# Minibinder variants against a Bacteroidales carboxypeptidase regulatory-like domain-containing protein

The target is a carboxypeptidase regulatory-like domain-containing protein from Bacteroidales.

Target sequence: MKTLFYSGLLLITIILFNNCKTNDYDTFATLYGEVNDSATAEPLLGVSVVLSPGGKTKTTGTDGRFEFKDLDAAQYTITVQKAGYSTNRKTITAVVGESTEANIPMTKVK

Starting binder sequence: SEEELMAMLADSVMFAVKVTLEDYIRETGKSAEENNGEMRRRIEENVKDLAEENDLSEEQMESLREVGEEYLDQFQ

Predicted structure:
């Protein structure tokens, strides 16, 4: 309902006291996933996971997983690195109010 | 072991600096030096996040911070 959304986004914006609802649209997105060995499917510990843009960084635990909460909705590139493995990248879109999964295989150097 | 963990985290900090600085230069059109302040802020936030995930001491956090800042200076 476009008209309701504009005039009252949520509704309702009771005119007198709800003027500060302008940021109701700042909901965030989540990206998560697993980094694994491409040959064995084994989850990889100690992988550096870097988001572009923004530069947020995580390191995977024994389950090979990572999670980035509170992201703006945008297209991100996830870059992964671990000693002994070739660097890999995956592009994915984070969507407001959703958790989007990105699983990233890595191949041993040699 | 603690030595192995710290080596992995140091590698993560340096890798994040490399990728993020390349992105900032591309996005802003500014040189590496012009992005220095924002990069130092990002290093601090990344070190804090890694410290929380790994229960690092203040000494370990300082070590990672120094690694990140020294690596950043190589691009200046």
């Amino acid at each position: 309902m476009k008209t309701l959304f504009y005039s009252g986004l949520l509704l309702i914006t009771i005119i007198l006291f709800n003027n500060c609802k302008t940021n109701d649209y700042d909901t965030f997105a989540t990206l998560y996933g697993e980094v694994n060995d491409s040959a064995t499917a084994e989850p990889l510990l100690g992988v550096s996971v870097v988001l572009s843009p923004g530069g947020k960084t995580k390191t995977t635990g024994t389950d090979g997983r990572f999670e980035f909460k509170d992201l703006d909705a945008a297209q991100y590139t996830i870059t992964v690195q671990k000693a002994g493995y070739s660097t890999n990248r995956k592009t994915i879109t984070a969507v407001v109010g959703e958790s989007t999964e990105a699983n990233i295989p890595m191949t041993k150097v040699k | 072991s603690e030595e192995e963990l710290m080596a992995m985290l140091a590698d993560s900090v340096m890798f994040a600096v490399k990728v993020t600085l390349e992105d900032y230069i591309r996005e802003t059109g500014k040189s590496a030096e012009e992005n220095n302040g924002e990069m130092r802020r990002r290093i601090e936030e990344n070190v804090k996040d890694l410290a929380e995930e790994n229960d690092l001491s203040e000494e370990q956090m300082e070590s990672l911070r120094e690694v990140g800042e020294e690596y950043l200076d190589q691009f200046q």

All structures and binding effects described here are computed predictions, and none was measured experimentally.

## Design 1: F15A+T20S

Relative to the starting sequence, F15A+T20S is predicted to impair binding greatly. In binder helix 1, F15 lies against target V50, T79 and Q81, whereas alanine reaches only Q81. Serine at 20 only grazes target G55, where threonine packed, and binder N46 loses its hydrogen bonds to target G55 and T57. Either truncation could contribute. The starting sequence remains the working design.

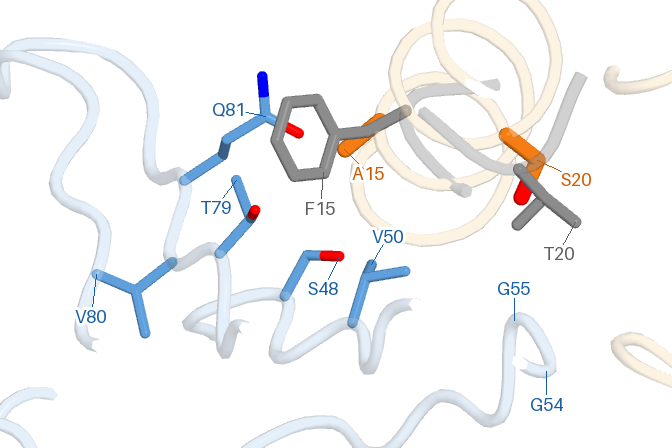
F15A+T20S near target V50, G55, T79 and Q81, with old side chains gray, new ones orange and target residues blue. Here and below, any dashes link polar atoms that lie close in one sampled model; only those that persist from model to model count as bonds in the text.

## Design 2: T20E+L50A

T20E+L50A is predicted to impair binding severely. Beforehand, binder T20 rests on target G55, and binder L50 in helix 2 brushes target T59. The variant cannot be placed reliably on the target. A charged glutamate may fit poorly against the glycine backbone, but its effect is inseparable from the loss of leucine.

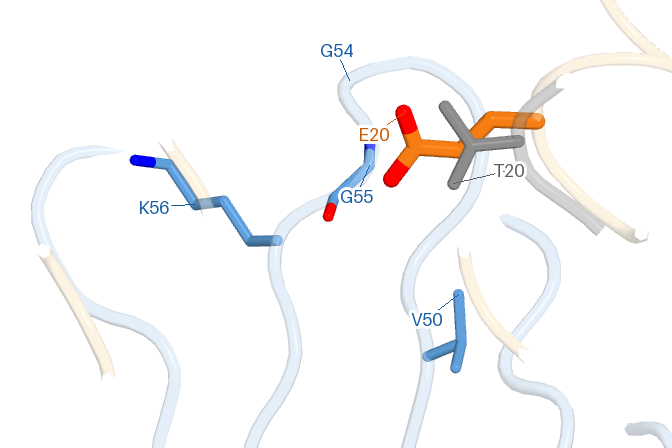
T20E beside target G54, G55 and K56.

## Design 3: Y24S+E59K

Y24S+E59K is predicted to improve binding and becomes the working design. Binder Y24 in helix 1 only skims target G54, and neither S24 nor either residue at position 59 in helix 3 holds a steady contact. Elsewhere, binder M8 gains packing on target L45, and binder S12 adds packing and a backbone hydrogen bond to target S48. Contacts at the mutated sites do not explain the gain.

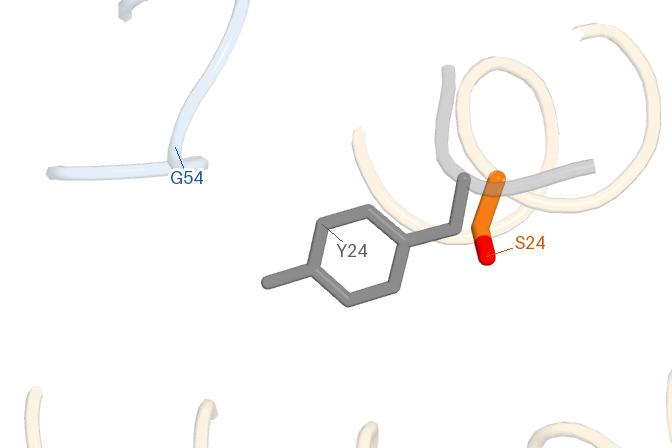
Y24S beside target G54.

## Design 4: M8F

A large impairment of binding is predicted for M8F. The helix 1 methionine lies over target L45 and G46, while phenylalanine meets G46 and T59. Binder L9 loses its own contact with T59, and binder S12 loses its packing and backbone hydrogen bond to target S48. The rigid ring may displace its neighbours, at a cost that new packing farther along the helix does not repay.

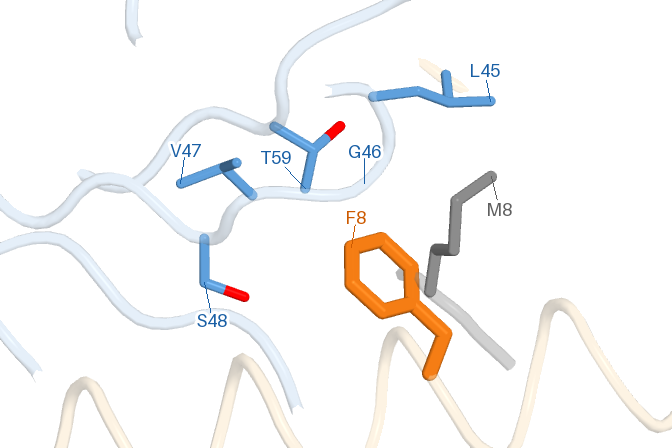
M8F among target L45, G46, S48 and T59.

## Design 5: S12N+V19P

Together, S12N+V19P are predicted to impair binding sharply. In the working design, binder S12 hydrogen-bonds to target S48 and T59, and binder V19 sits against target V50. No dependable bound arrangement emerges for the variant. Proline could distort helix 1, and asparagine could crowd the serine's site.

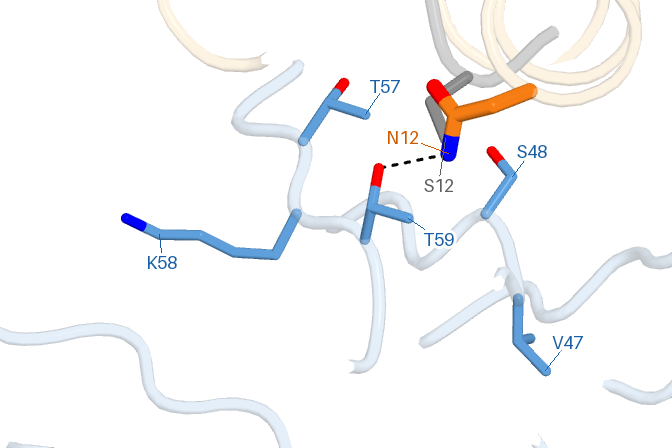
S12N with target S48, T57 and T59.

## Design 6: V19M+E53V

With V19M+E53V, binding is predicted to be greatly impaired. The pair lengthens the side chain facing target V50 and removes the helix 2 carboxylate that forms a salt bridge with target K58. Crowding and the lost charge pair are both plausible causes, but the modelled complex is too uncertain to show new contacts.

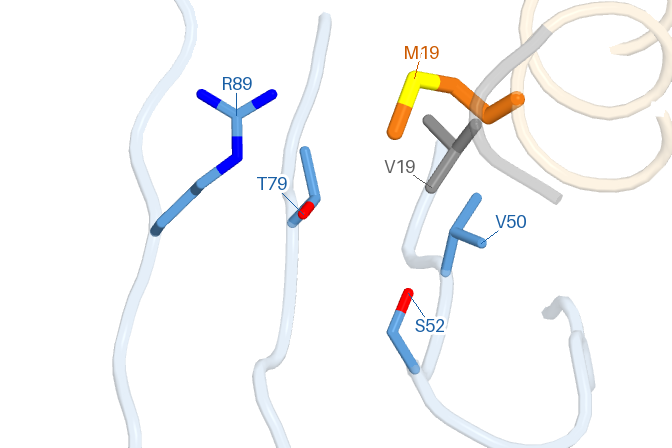
V19M near target V50, S52, T79 and R89.

## Design 7: N46F

N46F is predicted to impair binding strongly. From helix 2, binder N46 hydrogen-bonds to the backbone of target G55 and T57 and to the T57 side chain. Phenylalanine merely rests on G55, and binder M8 and T20 lose packing on target L45 and G55, respectively. This stretch of target strand probably needs a compact polar partner, and a phenyl ring cannot replace the amide's bonds.

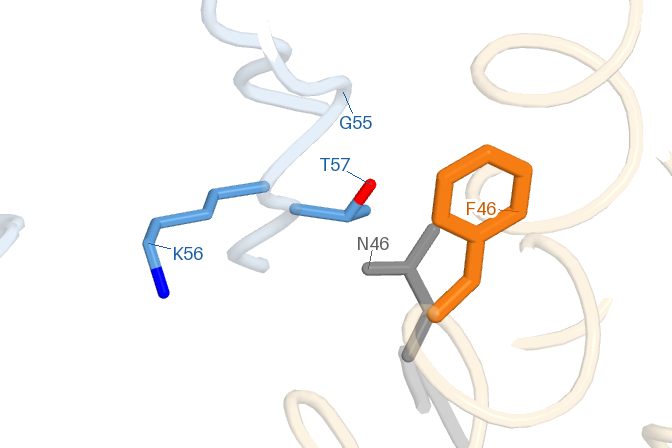
N46F against target G55, K56 and T57.

## Design 8: D23N+L50V

The prediction for D23N+L50V is severely impaired binding. Binder D23 in helix 1 hydrogen-bonds to target S52, and binder L50 lies along target K58; after mutation, the binder's placement is unresolved. Although both changes look conservative, asparagine removes a charge, and valine is shorter and less suited to a helix than leucine. Either could matter.

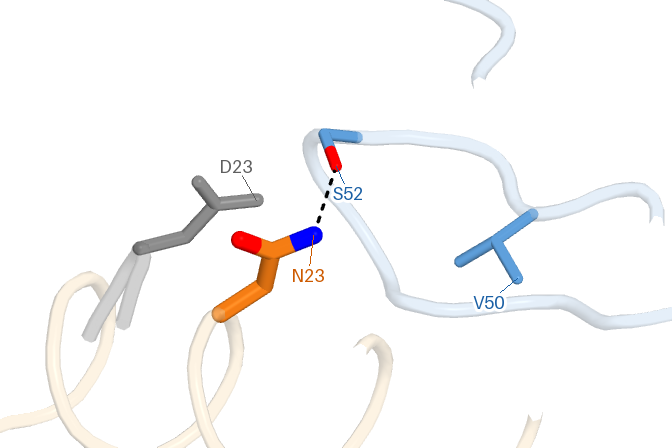
D23N near target V50 and S52.

## Design 9: F15V

F15V is predicted to leave binding essentially unchanged and is not carried forward. Valine keeps contact with target S48 and Q81 but gives up V50 and T79, while binder V19 picks up target T79. That compensation may explain why the ring is dispensable here. It also suggests that lost V50 and T79 contacts at position 15 do not fully account for design 1.

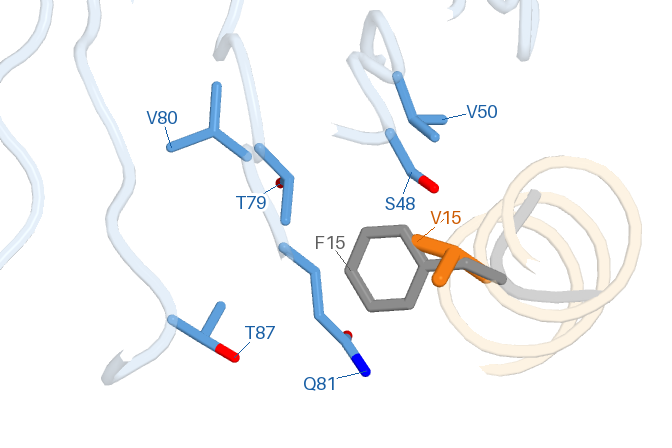
F15V over target S48, V50, T79 and Q81.

## Design 10: E45Q+N46H

E45Q+N46H is predicted to impair binding greatly. Binder E45 in helix 2 has no lasting target contact, whereas its neighbour N46 bonds to target G55 and T57. The variant yields no trustworthy pose. Given N46F, loss of the asparagine is the likelier cause, though this pair does not isolate it.

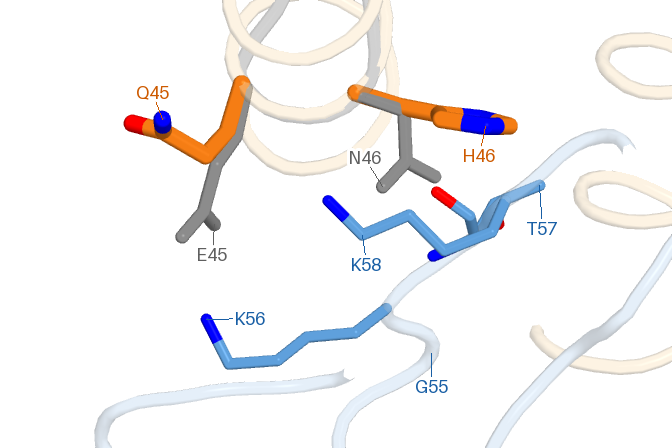
E45Q+N46H laid onto the earlier design's pose, beside target G55, K56, T57 and K58.

## Design 11: M8I+R42S

Binding is predicted to be impaired by M8I+R42S. Isoleucine retains target G46 but loses L45, and binder S12 again loses its packing and backbone bond to target S48. In helix 2, binder R42 hydrogen-bonds to the backbone of target G54, which the short serine scarcely reaches. Reduced reach at either site may outweigh the packing gained on target V50 and K58.

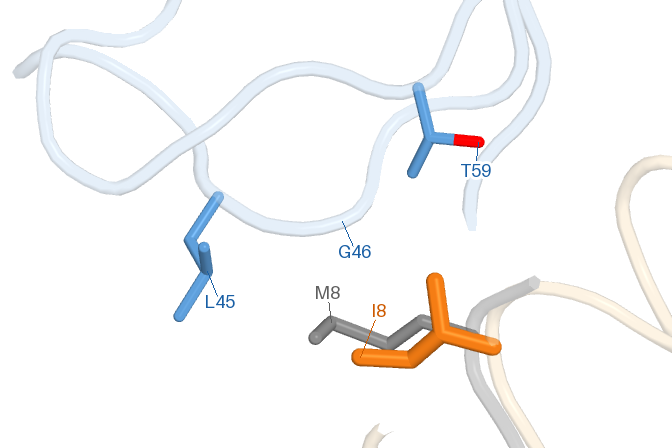
M8I near target L45, G46 and T59.

## Design 12: E53D

E53D is predicted to improve binding greatly and joins Y24S+E59K in the working design. Both glutamate and aspartate form a salt bridge with target K58, so the contacts alone do not explain the gain. Aspartate is a methylene shorter and may hold the charge in a better position, with less flexibility to lose on binding.

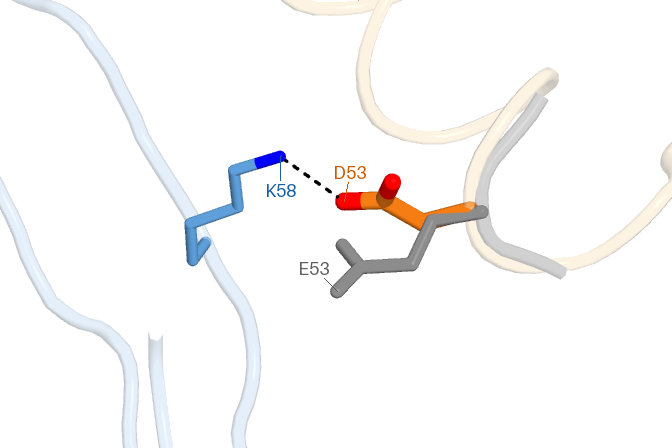
E53D opposite target K58.

## Design 13: S12H

For S12H, the model predicts strongly impaired binding. Histidine keeps a hydrogen bond to target S48 and adds one to T57, but loses serine's bond to T59 and the backbone bond to S48. Binder M8, L9 and F15 lose packing on target L45, T59 and S48, respectively. The larger side chain appears to prop helix 1 away from the target.

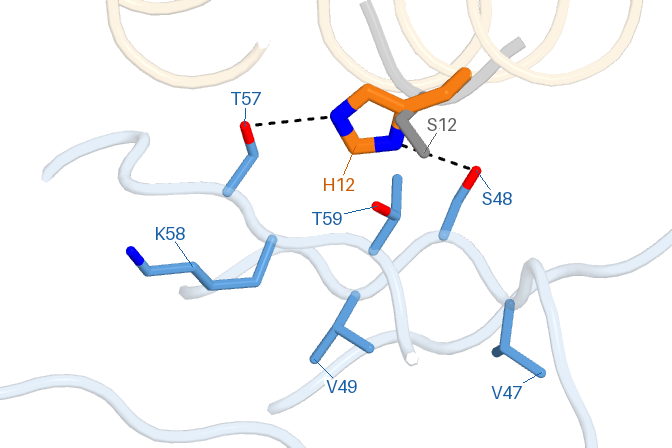
S12H among target S48, T57 and T59.

## Design 14: F15Y

F15Y is predicted to impair binding severely. Tyrosine gains a hydrogen bond to the backbone of target A83 but leaves V50 and T79, and binder S12 loses a hydrogen bond to target S48. Because valine gives up the same packing without a predicted penalty, the cost more likely comes from accommodating the hydroxyl and disturbing S12.

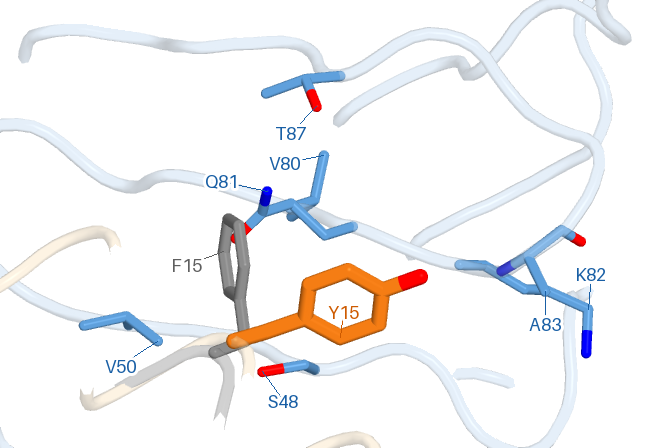
F15Y with target S48, V50, Q81 and A83.

## Design 15: R42L+N46Y

A large impairment of binding is predicted for R42L+N46Y. Binder position 42 has only a glancing contact with target G54 both before and after. Tyrosine at 46 trades asparagine's hydrogen bonds to target G55 and T57 for packing alone, echoing N46F, and binder M8, L9 and S12 also lose contacts. A new salt bridge from binder D23 to target R89 evidently does not compensate.

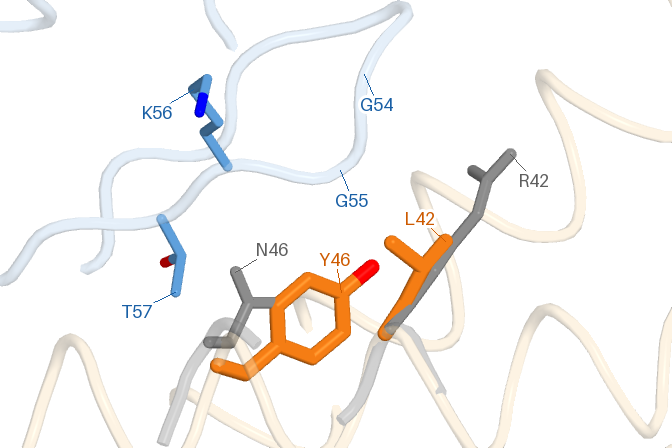
R42L+N46Y along target G54, G55, K56 and T57.

## Design 16: S24Y+E38P

S24Y+E38P is predicted to improve binding, and both mutations enter the working design. Unlike serine, the restored tyrosine hydrogen-bonds to the backbone of target G54. Binder position 38 stays off the target, although proline might influence the geometry of helix 2. Binder R42 gains packing on target K56, while binder N46 loses its bond to the target T57 backbone. Tyrosine cannot take sole credit, particularly as its removal accompanies a predicted gain in design 3.

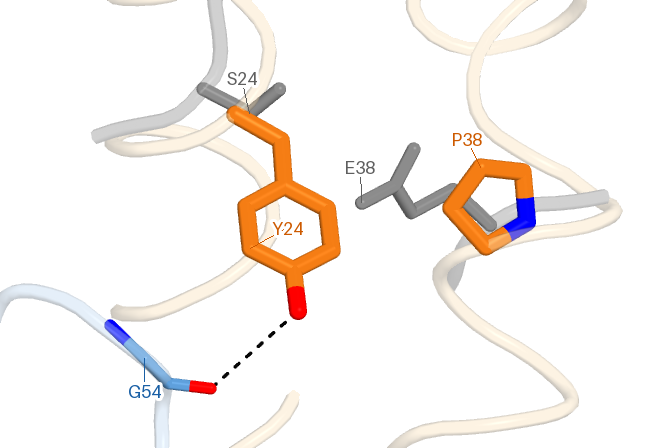
S24Y+E38P with target G54.

## Design 17: M8W

Little change in binding is predicted for M8W, so the working design keeps methionine. Tryptophan covers target L45 and G46, as methionine does. Phenylalanine and isoleucine both lose L45, which suggests that placement matters more than size at this position.

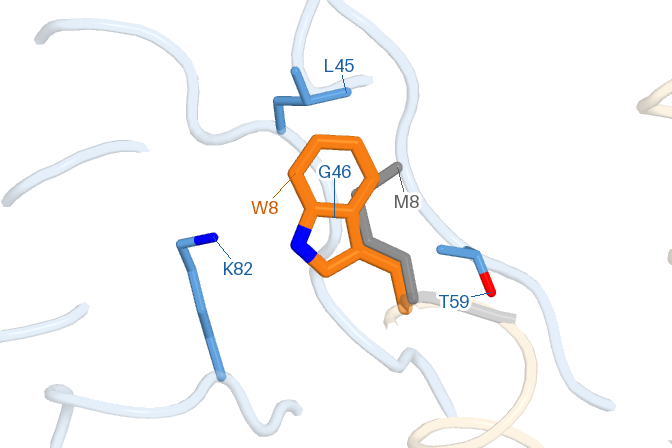
M8W beside target L45, G46, T59 and K82.

## Design 18: R42Y

R42Y is predicted to impair binding and is not retained. Arginine bonds to the backbone of target G54 and lies against G55 and K56, whereas tyrosine bonds to and packs against G55 alone. Binder M8 and L9 lose target L45 and T59, and binder S12 loses its backbone bond to target S48, suggesting a shift that spreads to helix 1.

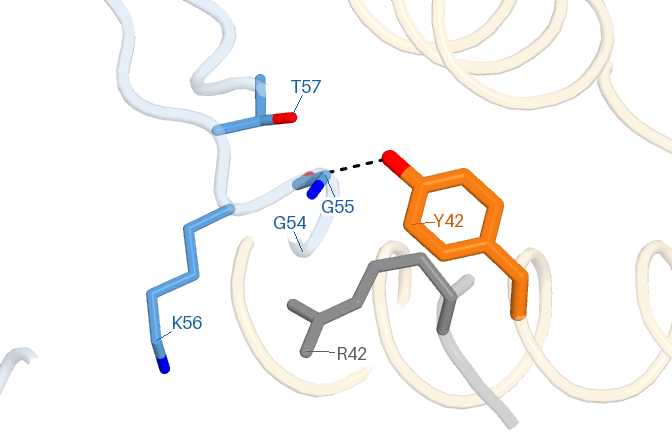
R42Y next to target G54, G55 and K56.

## Final design: E38P+E53D+E59K

Design 16 is the best overall and is predicted to bind far better than the starting sequence, with a confidently modelled interface. Position 24 has returned to tyrosine, leaving E38P+E53D+E59K as the net change.

Final binder sequence: SEEELMAMLADSVMFAVKVTLEDYIRETGKSAEENNGPMRRRIEENVKDLAEDNDLSEKQMESLREVGEEYLDQFQ

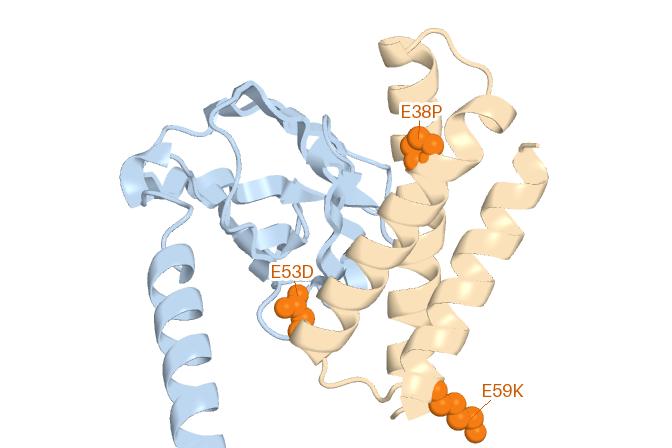
The final complex, with the target pale blue, the binder pale orange and side chains that differ from the start as orange spheres.

## What the predictions favor

The predictions favor two helices fitted closely against the target's strands and adjoining loops. On binder helix 1, position 8 suits methionine or tryptophan reaching target L45 and G46. Position 12 suits a small serine bonding to target S48 and T59, and position 15 accepts nonpolar phenylalanine or valine. Binder L9, A16, V19 and T20 pack against target T59, T57, V50 and G55, respectively, while binder D23 and Y24 bond to target S52 and G54. None of these supporting positions is tested alone.

On binder helix 2, the favored residues are arginine at 42 reaching the target G54 backbone, asparagine at 46 bonding to target G55 and T57, and aspartate at 53 pairing with target K58, against which binder L50 also packs. Aspartate in place of glutamate is the only predicted gain attributable to a single mutation.

The predictions disfavor phenylalanine at binder position 8, larger residues at 12, tyrosine at 15 or 42, and aromatic residues at 46. Several of these make new contacts while disturbing existing ones, so the better-ranked choices preserve the hydrogen bonding around binder S12 and N46.